Mutational analysis of an antibody Fv designed against a KTSC domain-containing protein

The target was a KTSC domain-containing protein from Alphaproteobacteria, modelled with this sequence: MEARIDTKEKWRNTMDRYPVTSSNLAEVGYDPELETLEVQFKSGGVYQYFNVTAVMYERLMSADSLGRYFNKEIKGHYPEAKL

The starting Fv, with its heavy chain (HC) and light chain (LC) each numbered sequentially, was: VH: QVQLQESGPGLVKPSETLSLTCTVSGGSISDPRYAWGWIRQPPGKGLEWIGSIFTDGSTEYNPSLKSRVTISVDTSKNQFSLKMNSMTAADTAVYYCARALVYPGGYRGRPYIGNLDYWGQGTLVTVSS VL: QSALTQPPSVSGAPGQRVAISCTGSSANIGRKSSVHWYQQLPRTAPKLLIYGSSARPSGVPDRFSGSQSGTSASLVITGLQPEDEADYFCQSFDSNSRSVVFGTGTKVTVL

Modelled complex:
């Protein structure tokens, strides 16, 4: 893992994300060391969810419906910040 | 449905190079959520991971095999391949390809490999001594 | 990079409970890496049975369950059925070697 240092990238408070197939989620990113899930919604908003363990990330990405799993198990269950 | 199918020769002479290809259907090999891996199983033995390739072309290899393994991707054919040099009788095994979930590295970390959710049927490779 | 340790075999009668241990190290299971389980029926490819230490893919019966604690994980089969006779492998990621590591494998025999 590279340490974060003073670079132009510090102006970004978002992480790299991957596109997903979902009716309401567009992209998902995850940082296992920070235990932080980042979600871009199809509506445009970007949110981070904290204290999301790697196990929860695996369950989300392996679920039959990513959007239903997110709404049931993650949304509203973890501290969050809108970016 | 994602499906994976191995292809290549079933017989390799000692010291020669094994070349296998895995064809992916029902999904894109360029989907960055996934990496593509090779696993082998000697007859009656356990599973041994050989290596994996990520969509950016980077590879991770089993350290015990790294010196003689190359994994590559051909996105135009939706395929990835295994080349293993200097084959010996100890390399006789069923070879599987598989799709692996990638854990991203977040801001600046290195991605790594989670579960293997789709596997090919496997192909037996025999190295004649 | 070392394999995860599993008992070579376990057995039970139909309807009974069997448990399969999977023991790793601080570099894999002990570093909170998820543990995944695969069922391999005779002469077939492995199939993902448990992911994320305890989650089941669609189609896997709820008599299969998984857990993780410390440097170990466990797969439990309750209500053992004849079709559960298979080899079972655990899998994790080892951060030191940056390698996928599998368990040594456990043959489940249904008596």
């Amino acid at each position: 893992m590279e340490a974060r240092i003073d670079t132009k990238e510090k102006w970004r408070n978002t992480m790299d994300r991957y596109p997903v197939t979902s009716s309401n989620l567009a992209e998902v990113g995850y940082d296992p060391e920070l235990e932080t899930l980042e979600v871009q919604f199809k509506s445009g908003g970007v949110y981070q969810y904290f204290n999301v363990t790697a196990v929860m990330y695996e369950r989300l990405m392996s679920a039959d419906s990513l959007g239903r799993y997110f709404n049931k198990e993650i949304k509203g269950h973890y501290p969050e910040a809108k970016l | 449905q994602v499906q994976l199918q191995e292809s290549g020769p079933g017989l390799v002479k000692p010291s020669e190079t094994l070349s296998l290809t895995c064809t992916v259907s029902g999904g894109s090999i360029s989907d960055p959520r996934y990496a593509w891996g090779w696993i082998r199983q000697p007859p009656g033995k356990g599973l041994e991971w050989i290596g994996s390739i990520f969509t950016d072309g980077s590879t991770e290899y089993n350290p015990s095999l790294k010196s003689r393994v190359t994994i590559s991707v051909d996105t135009s054919k939706n395929q990835f391949s295994l080349k293993m040099n200097s084959m010996t009788a100890a390399d006789t095994a069923v070879y599987y390809c598989a799709r692996a979930l990638v854990y991203p590295g977040g801001y600046r970390g290195r991605p790594y490999i989670g579960n293997l959710d789709y596997w090919g049927q496997g192909t037996l490779v025999t190295v004649s001594s | 990079q070392s394999a995860l340790t599993q008992p070579p075999s376990v057995s039970g009668a139909p309807g009974q409970r069997v448990a399969i241990s999977c023991t790793g190290s601080s570099a894999n299971i002990g570093r909170k890496s998820s543990v995944h389980w695969y069922q391999q029926l005779p002469r077939t490819a492995p199939k993902l049975l448990i992911y994320g230490s305890s989650a089941r893919p669609s189609g896997v019966p709820d008599r299969f369950s998984g857990s993780q604690s410390g440097t170990s994980a466990s797969l439990v089969i309750t209500g053992l059925q004849p079709e559960d006779e298979a080899d079972y492998f655990c899998q994790s990621f080892d951060s030191n070697s940056r390698s996928v590591v599998f368990g040594t494998g456990t043959k489940v025999t249904v008596l």

All structures and binding effects described here were predicted by computation, and none was measured.

1. The first mutant carried LC S34A in CDR-L1, where the serine had hydrogen-bonded to target Glu58. Predicted binding was essentially unchanged, and the starting design remained the parent. The alanine made no consistent contact with the target, while HC Tyr103 gained packing against target Ala54. The serine's hydrogen bond therefore appeared dispensable, or its loss was offset.

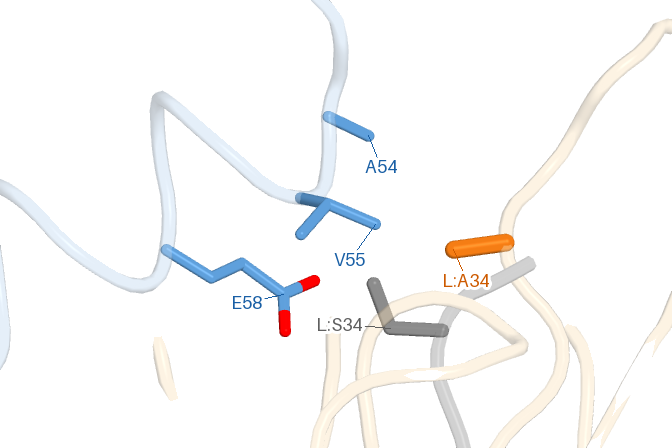
LC S34A is shown with target Ala54, Val55 and Glu58, with the old side chain in gray, the new one in orange and target residues in blue. Throughout, dashed lines are the polar contacts of just the one model drawn; the text goes by what most predictions agree on, which may be fewer bonds.

2. HC N115Q lengthened a CDR-H3 side chain that had only grazed target Ser62. By the model, this mutant was far less likely to bind, and it was discarded. It could not be placed reliably on the target. The asparagine's marginal contact did not explain so large an effect, although there may have been little room for an extra methylene group.

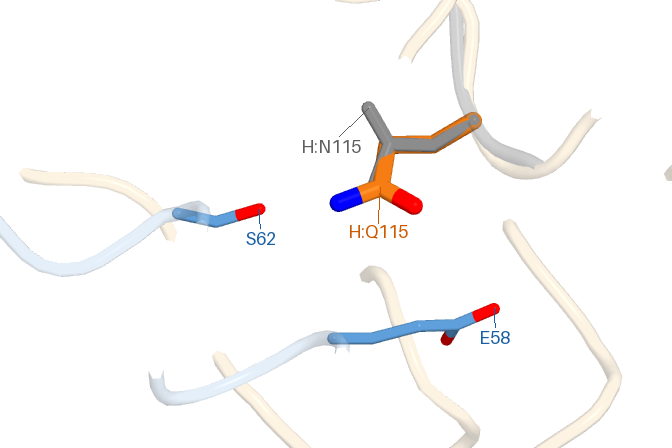
HC N115Q is superimposed on the parent's pose, with target Glu58 and Ser62.

3. In CDR-H3, HC Y103P replaced a tyrosine that lay against target Tyr57 and Glu58 and hydrogen-bonded to the latter. Predicted binding was greatly reduced, so the tyrosine was kept. No dependable binding mode emerged. Proline lacks both the aromatic ring and the hydroxyl and also restricts the backbone, so lost contacts and a distorted loop could each have contributed.

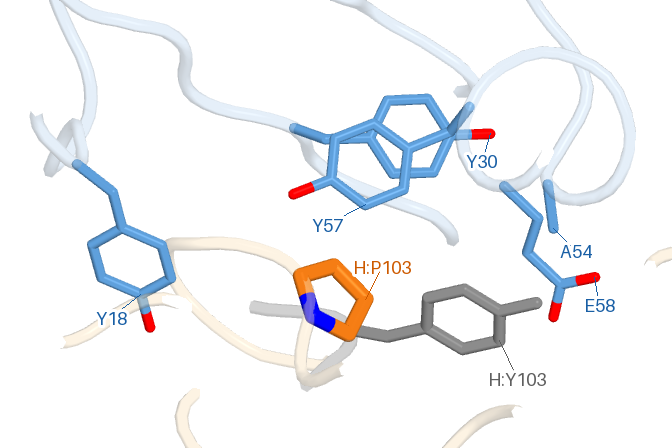
HC Y103P is overlaid on the parent's pose, with target Tyr18, Tyr30, Ala54, Tyr57 and Glu58.

4. The framework mutation LC Y51W enlarged an aromatic residue that rested on target Glu58, Arg59 and Ser62, all in a helix. The model judged the mutant less likely to bind, and the parent was retained. Its placement on the target was uncertain, so no new contacts could be assigned. The bulkier indole may have fitted this helical surface less well than the phenol ring.

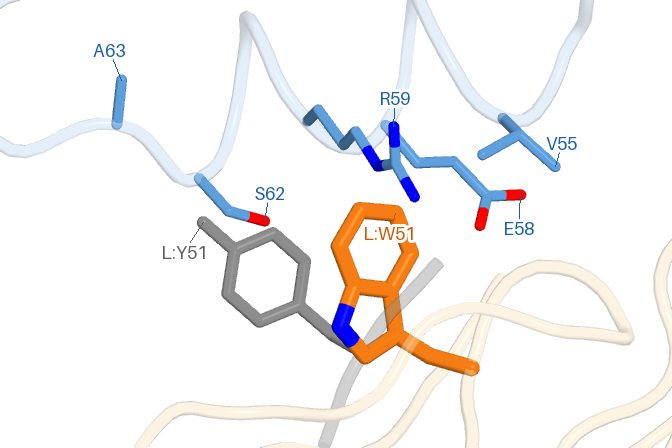
LC Y51W is shown with target Val55, Glu58, Arg59, Ser62 and Ala63.

5. HC V102S put a small polar residue in place of a CDR-H3 valine that had made only glancing contact with target Tyr18 and Tyr57. Predicted binding improved, and this mutant became the parent. The serine hydrogen-bonded to target Tyr18. HC Tyr103 gained packing on target Tyr30 and a hydrogen bond to the backbone of target Ala54, and HC Gly106 formed a main-chain hydrogen bond with target Asp16. Packing was lost between LC Tyr51 and target Glu58, and between LC Ala55 and target Arg59. A hydroxyl probably suited the neighbouring target tyrosine better than a branched hydrocarbon did, and may have helped the loop settle.

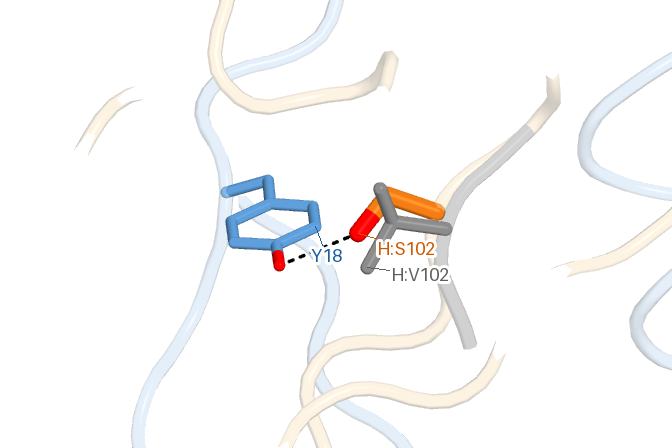
HC V102S is shown with target Tyr18.

6. LC R31F altered a CDR-L1 arginine that packed against target Glu35, formed a salt bridge with it, and shared a main-chain hydrogen bond with target Ala54. The mutation reduced predicted binding and was not kept. The phenylalanine merely brushed target Glu33. Neighbouring LC Lys32 lost its packing and salt bridge with that glutamate, and HC Tyr103 lost its bond to target Ala54. This acidic patch seemed to prefer a flexible, positively charged side chain to an aromatic ring.

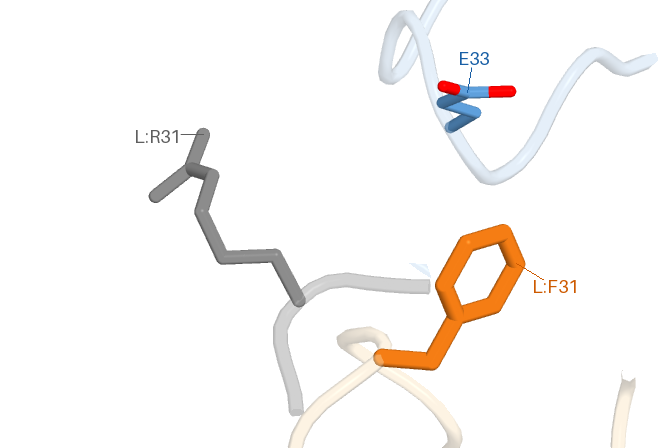
LC R31F is shown with target Glu33, with the parent superimposed on the mutant's pose.

7. HC P111R exchanged a CDR-H3 proline, in faint contact with target Tyr18, for arginine. By the model the mutant was more likely to bind, and it became the parent, with HC V102S retained. The arginine itself also scarcely reached target Tyr18. Elsewhere, HC Arg110 formed a salt bridge with target Glu33, the backbone of HC Tyr103 hydrogen-bonded to target Tyr18, and LC Ser34 packed against target Glu58. Hydrogen bonds from HC Tyr103, Gly106 and Tyr112 to target Ala54, Tyr30 and Glu33, respectively, disappeared. The benefit was probably indirect, arising from a less constrained loop or from added positive charge near an acidic surface.

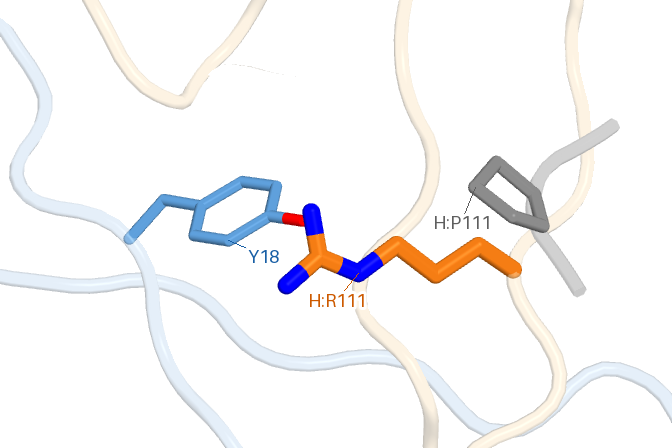
HC P111R is shown with target Tyr18.

8. LC Y51A removed the ring of the framework tyrosine, which in this parent lay against target Ser62. Predicted binding fell sharply, and the mutant was set aside. The alanine hardly reached that serine. HC Leu101 lost its packing on target Glu58, and HC Asn115 lost hydrogen bonds to target Glu58 and Ser62, although HC Tyr112 and LC Lys32 gained polar contacts with target Glu33. The tyrosine may thus have braced neighbouring HC residues against the helix.

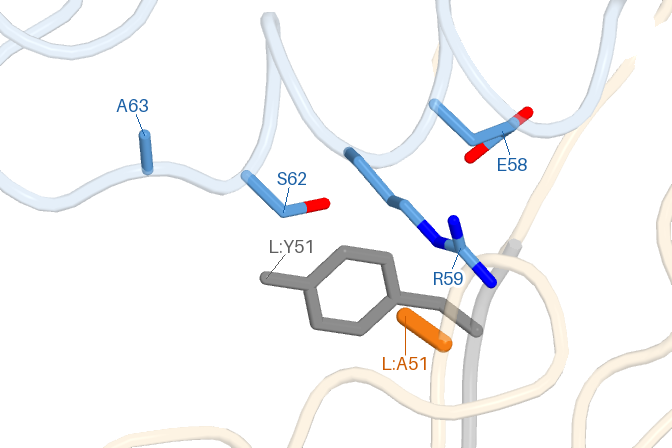
LC Y51A is shown with target Glu58, Arg59, Ser62 and Ala63.

9. LC S34A in CDR-L1 was combined with LC S53G in CDR-L2. Both serines had packed against target Val55, and LC Ser34 also against target Glu58. Predicted binding was improved, and both mutations were carried forward. LC Ala34 stayed against target Val55, whereas LC Gly53 made no persistent contact. HC Tyr103 gained packing on target Ala54, as did HC Tyr107 on target Trp11, and LC Arg31 hydrogen-bonded to the backbone of target Asn51. Smaller side chains may have allowed a closer fit. LC S34A had been neutral alone, but in an earlier parent, so the gain could not be assigned to either mutation.

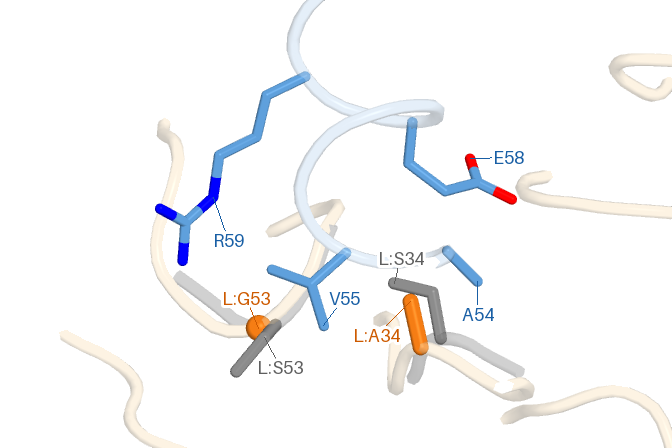
LC S34A and LC S53G are shown with target Ala54, Val55, Glu58 and Arg59.

10. HC R110F replaced a CDR-H3 arginine that had no stable target contact in the new parent. The mutant was much less likely to bind, by the model, and was dropped. The phenylalanine packed against target Pro32, and HC Gly106, HC Tyr107 and LC Ala34 gained contacts with target Tyr30, Asn13 and Glu58, respectively. However, target Tyr18 lost its packing with HC Arg33 and its hydrogen bonds with HC Ser102 and the HC Tyr103 backbone. The new hydrophobic contact may have drawn the loop away from that tyrosine, and the loss of charge may also have mattered.

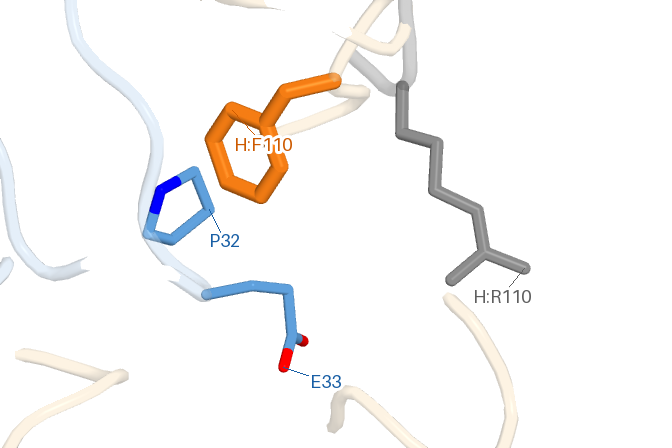
HC R110F is shown with target Pro32 and Glu33.

11. LC Y51D introduced a carboxylate where the tyrosine had covered target Glu58, Arg59 and Ser62 and hydrogen-bonded to the backbone of that serine. A large reduction in predicted binding followed, leaving the parent in place. The aspartate hydrogen-bonded to target Ser62 but sat close to the negatively charged target Glu58. HC Leu101 lost its packing and HC Asn115 its hydrogen bond with that glutamate, and HC Arg33 no longer packed on target Met61. Repulsion probably contributed, but the tryptophan and alanine results suggested that the size and shape of tyrosine were also important.

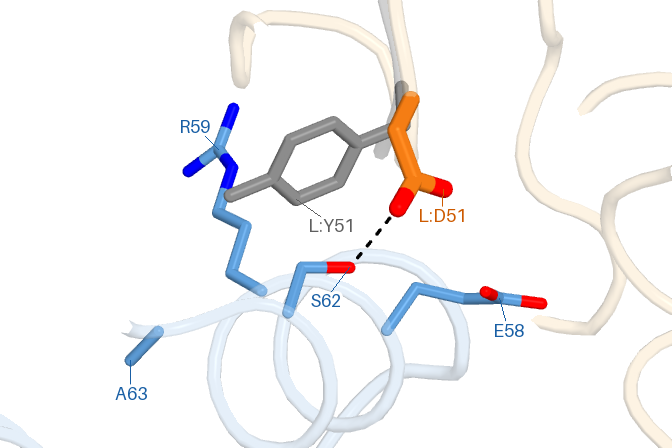
LC Y51D is shown with target Glu58, Arg59, Ser62 and Ala63.

12. HC L101E and LC R31Y were made together. The CDR-H3 leucine had rested on target Glu58 and Met61. The arginine had packed against target Glu35 and Thr53, with a salt bridge to the former and hydrogen bonds to the backbones of target Asn51 and Ala54. The model rated the mutant far less likely to bind, and neither mutation was kept. No reliable complex was obtained. An acid near target Glu58 and removal of the salt bridge were both plausible causes, but their effects could not be separated.

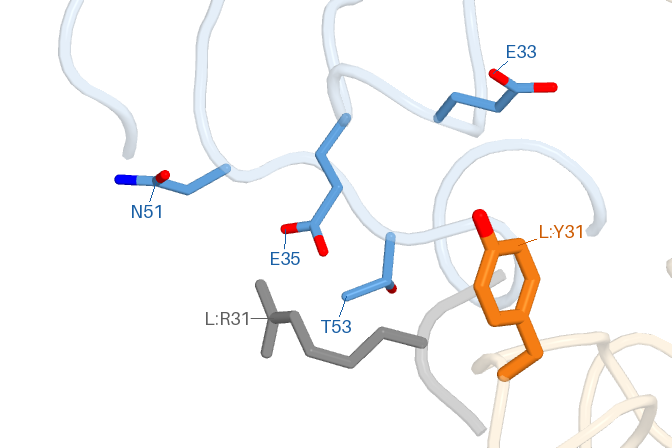
LC R31Y is shown with target Glu33, Glu35, Asn51 and Thr53, with the mutant overlaid on the parent's pose.

13. HC G114S added a side chain to a CDR-H3 glycine that had lightly touched target Glu58. Predicted binding was strongly reduced, and the glycine stayed. The serine hydrogen-bonded to target Glu58, and HC Arg111 formed a salt bridge with target Asp16. Yet HC Pro32, Arg33 and Leu101 lost their packing on target Tyr18, Met61 and Glu58, respectively. The new polar contacts apparently did not repay the disturbed packing, which may have depended on the small size or flexibility of glycine.

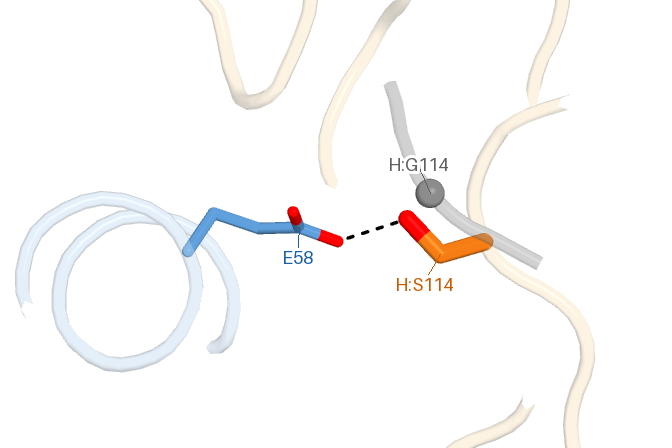
HC G114S is shown with target Glu58.

14. HC G109F placed a large ring at another CDR-H3 glycine, which had just skirted target Arg12. The mutant was about as likely to bind as the parent, by the model, and was not adopted. The phenylalanine lay against target Arg12, Met15 and Asp16. That aspartate also gained a hydrogen bond with the HC Gly105 backbone and a salt bridge with HC Arg111, while LC Tyr51 lost its packing on target Arg59. The added contacts brought no evident benefit, perhaps because this target loop was flexible.

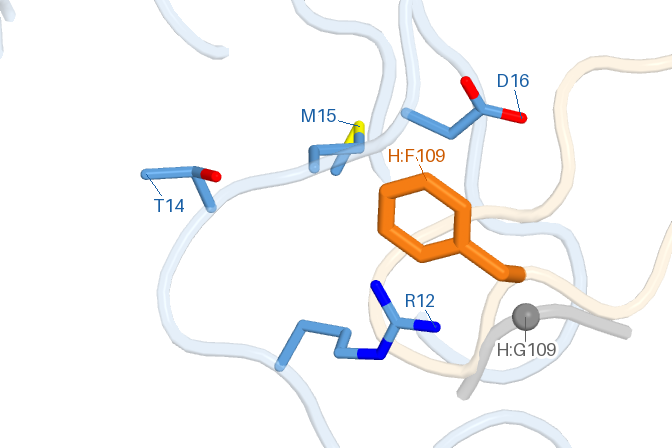
HC G109F is shown with target Arg12, Thr14, Met15 and Asp16.

15. HC L101R substituted a positively charged residue for the leucine lying against target Glu58 and Met61. Predicted binding was greatly reduced, and the parent was retained. The arginine hydrogen-bonded to the backbone of target Met61 but formed no salt bridge with the glutamate. HC Gly106 gained a main-chain bond with target Tyr30, whereas HC Arg33, Tyr103 and Pro104 lost packing on target Met61, Tyr30 and Asp16, respectively. The site probably called for compact hydrophobic packing, a reading also consistent with the double mutant containing HC L101E.

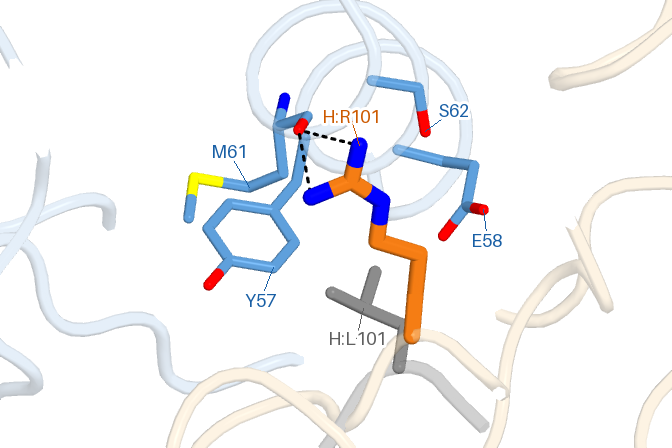
HC L101R is shown with target Tyr57, Glu58, Met61 and Ser62.

The best design was mutant 9, which carried HC V102S, HC P111R, LC S34A and LC S53G. By the model it was far more likely to bind than the starting Fv, and its interface was predicted with confidence. Its sequence was: VH: QVQLQESGPGLVKPSETLSLTCTVSGGSISDPRYAWGWIRQPPGKGLEWIGSIFTDGSTEYNPSLKSRVTISVDTSKNQFSLKMNSMTAADTAVYYCARALSYPGGYRGRRYIGNLDYWGQGTLVTVSS VL: QSALTQPPSVSGAPGQRVAISCTGSSANIGRKSAVHWYQQLPRTAPKLLIYGGSARPSGVPDRFSGSQSGTSASLVITGLQPEDEADYFCQSFDSNSRSVVFGTGTKVTVL

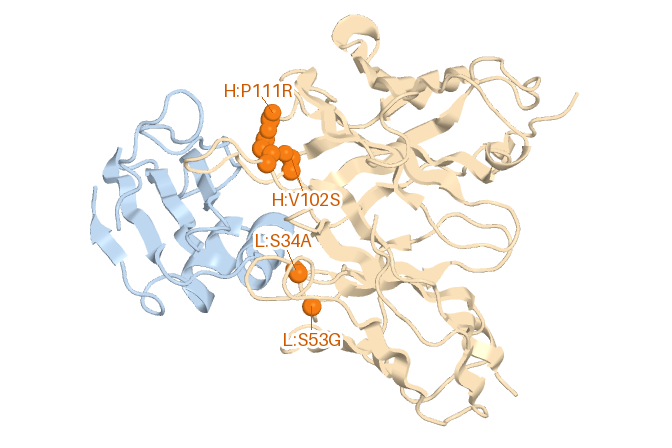
The whole final complex is shown with the target in pale blue, the binder in pale orange and the side chains that differ from the start as orange spheres.

Overall, the predictions favored a binder that engaged both target Tyr18 and the helical surface from target Ala54 to Ser62. CDR-H3 carried much of this interface, with a hydrophobic leucine at HC 101, a small hydrogen-bonding serine at HC 102, a tyrosine at HC 103 and an asparagine at HC 115. HC Pro104 and Tyr107 added broad packing, although neither was mutated. On the light chain, the model preferred tyrosine at LC 51 against the helix, arginine at LC 31 beside target Glu35, and, as a pair, alanine and glycine at LC 34 and 53. It also preferred arginine at HC 110 and 111 and glycine at HC 114, despite their sparse direct contacts. The predictions argued against charge at HC 101, proline at HC 103, a longer amide at HC 115, an aromatic residue at LC 31 and every tested replacement of LC Tyr51. They likewise disfavored new contacts that came at the expense of the hold on target Tyr18 or Met61.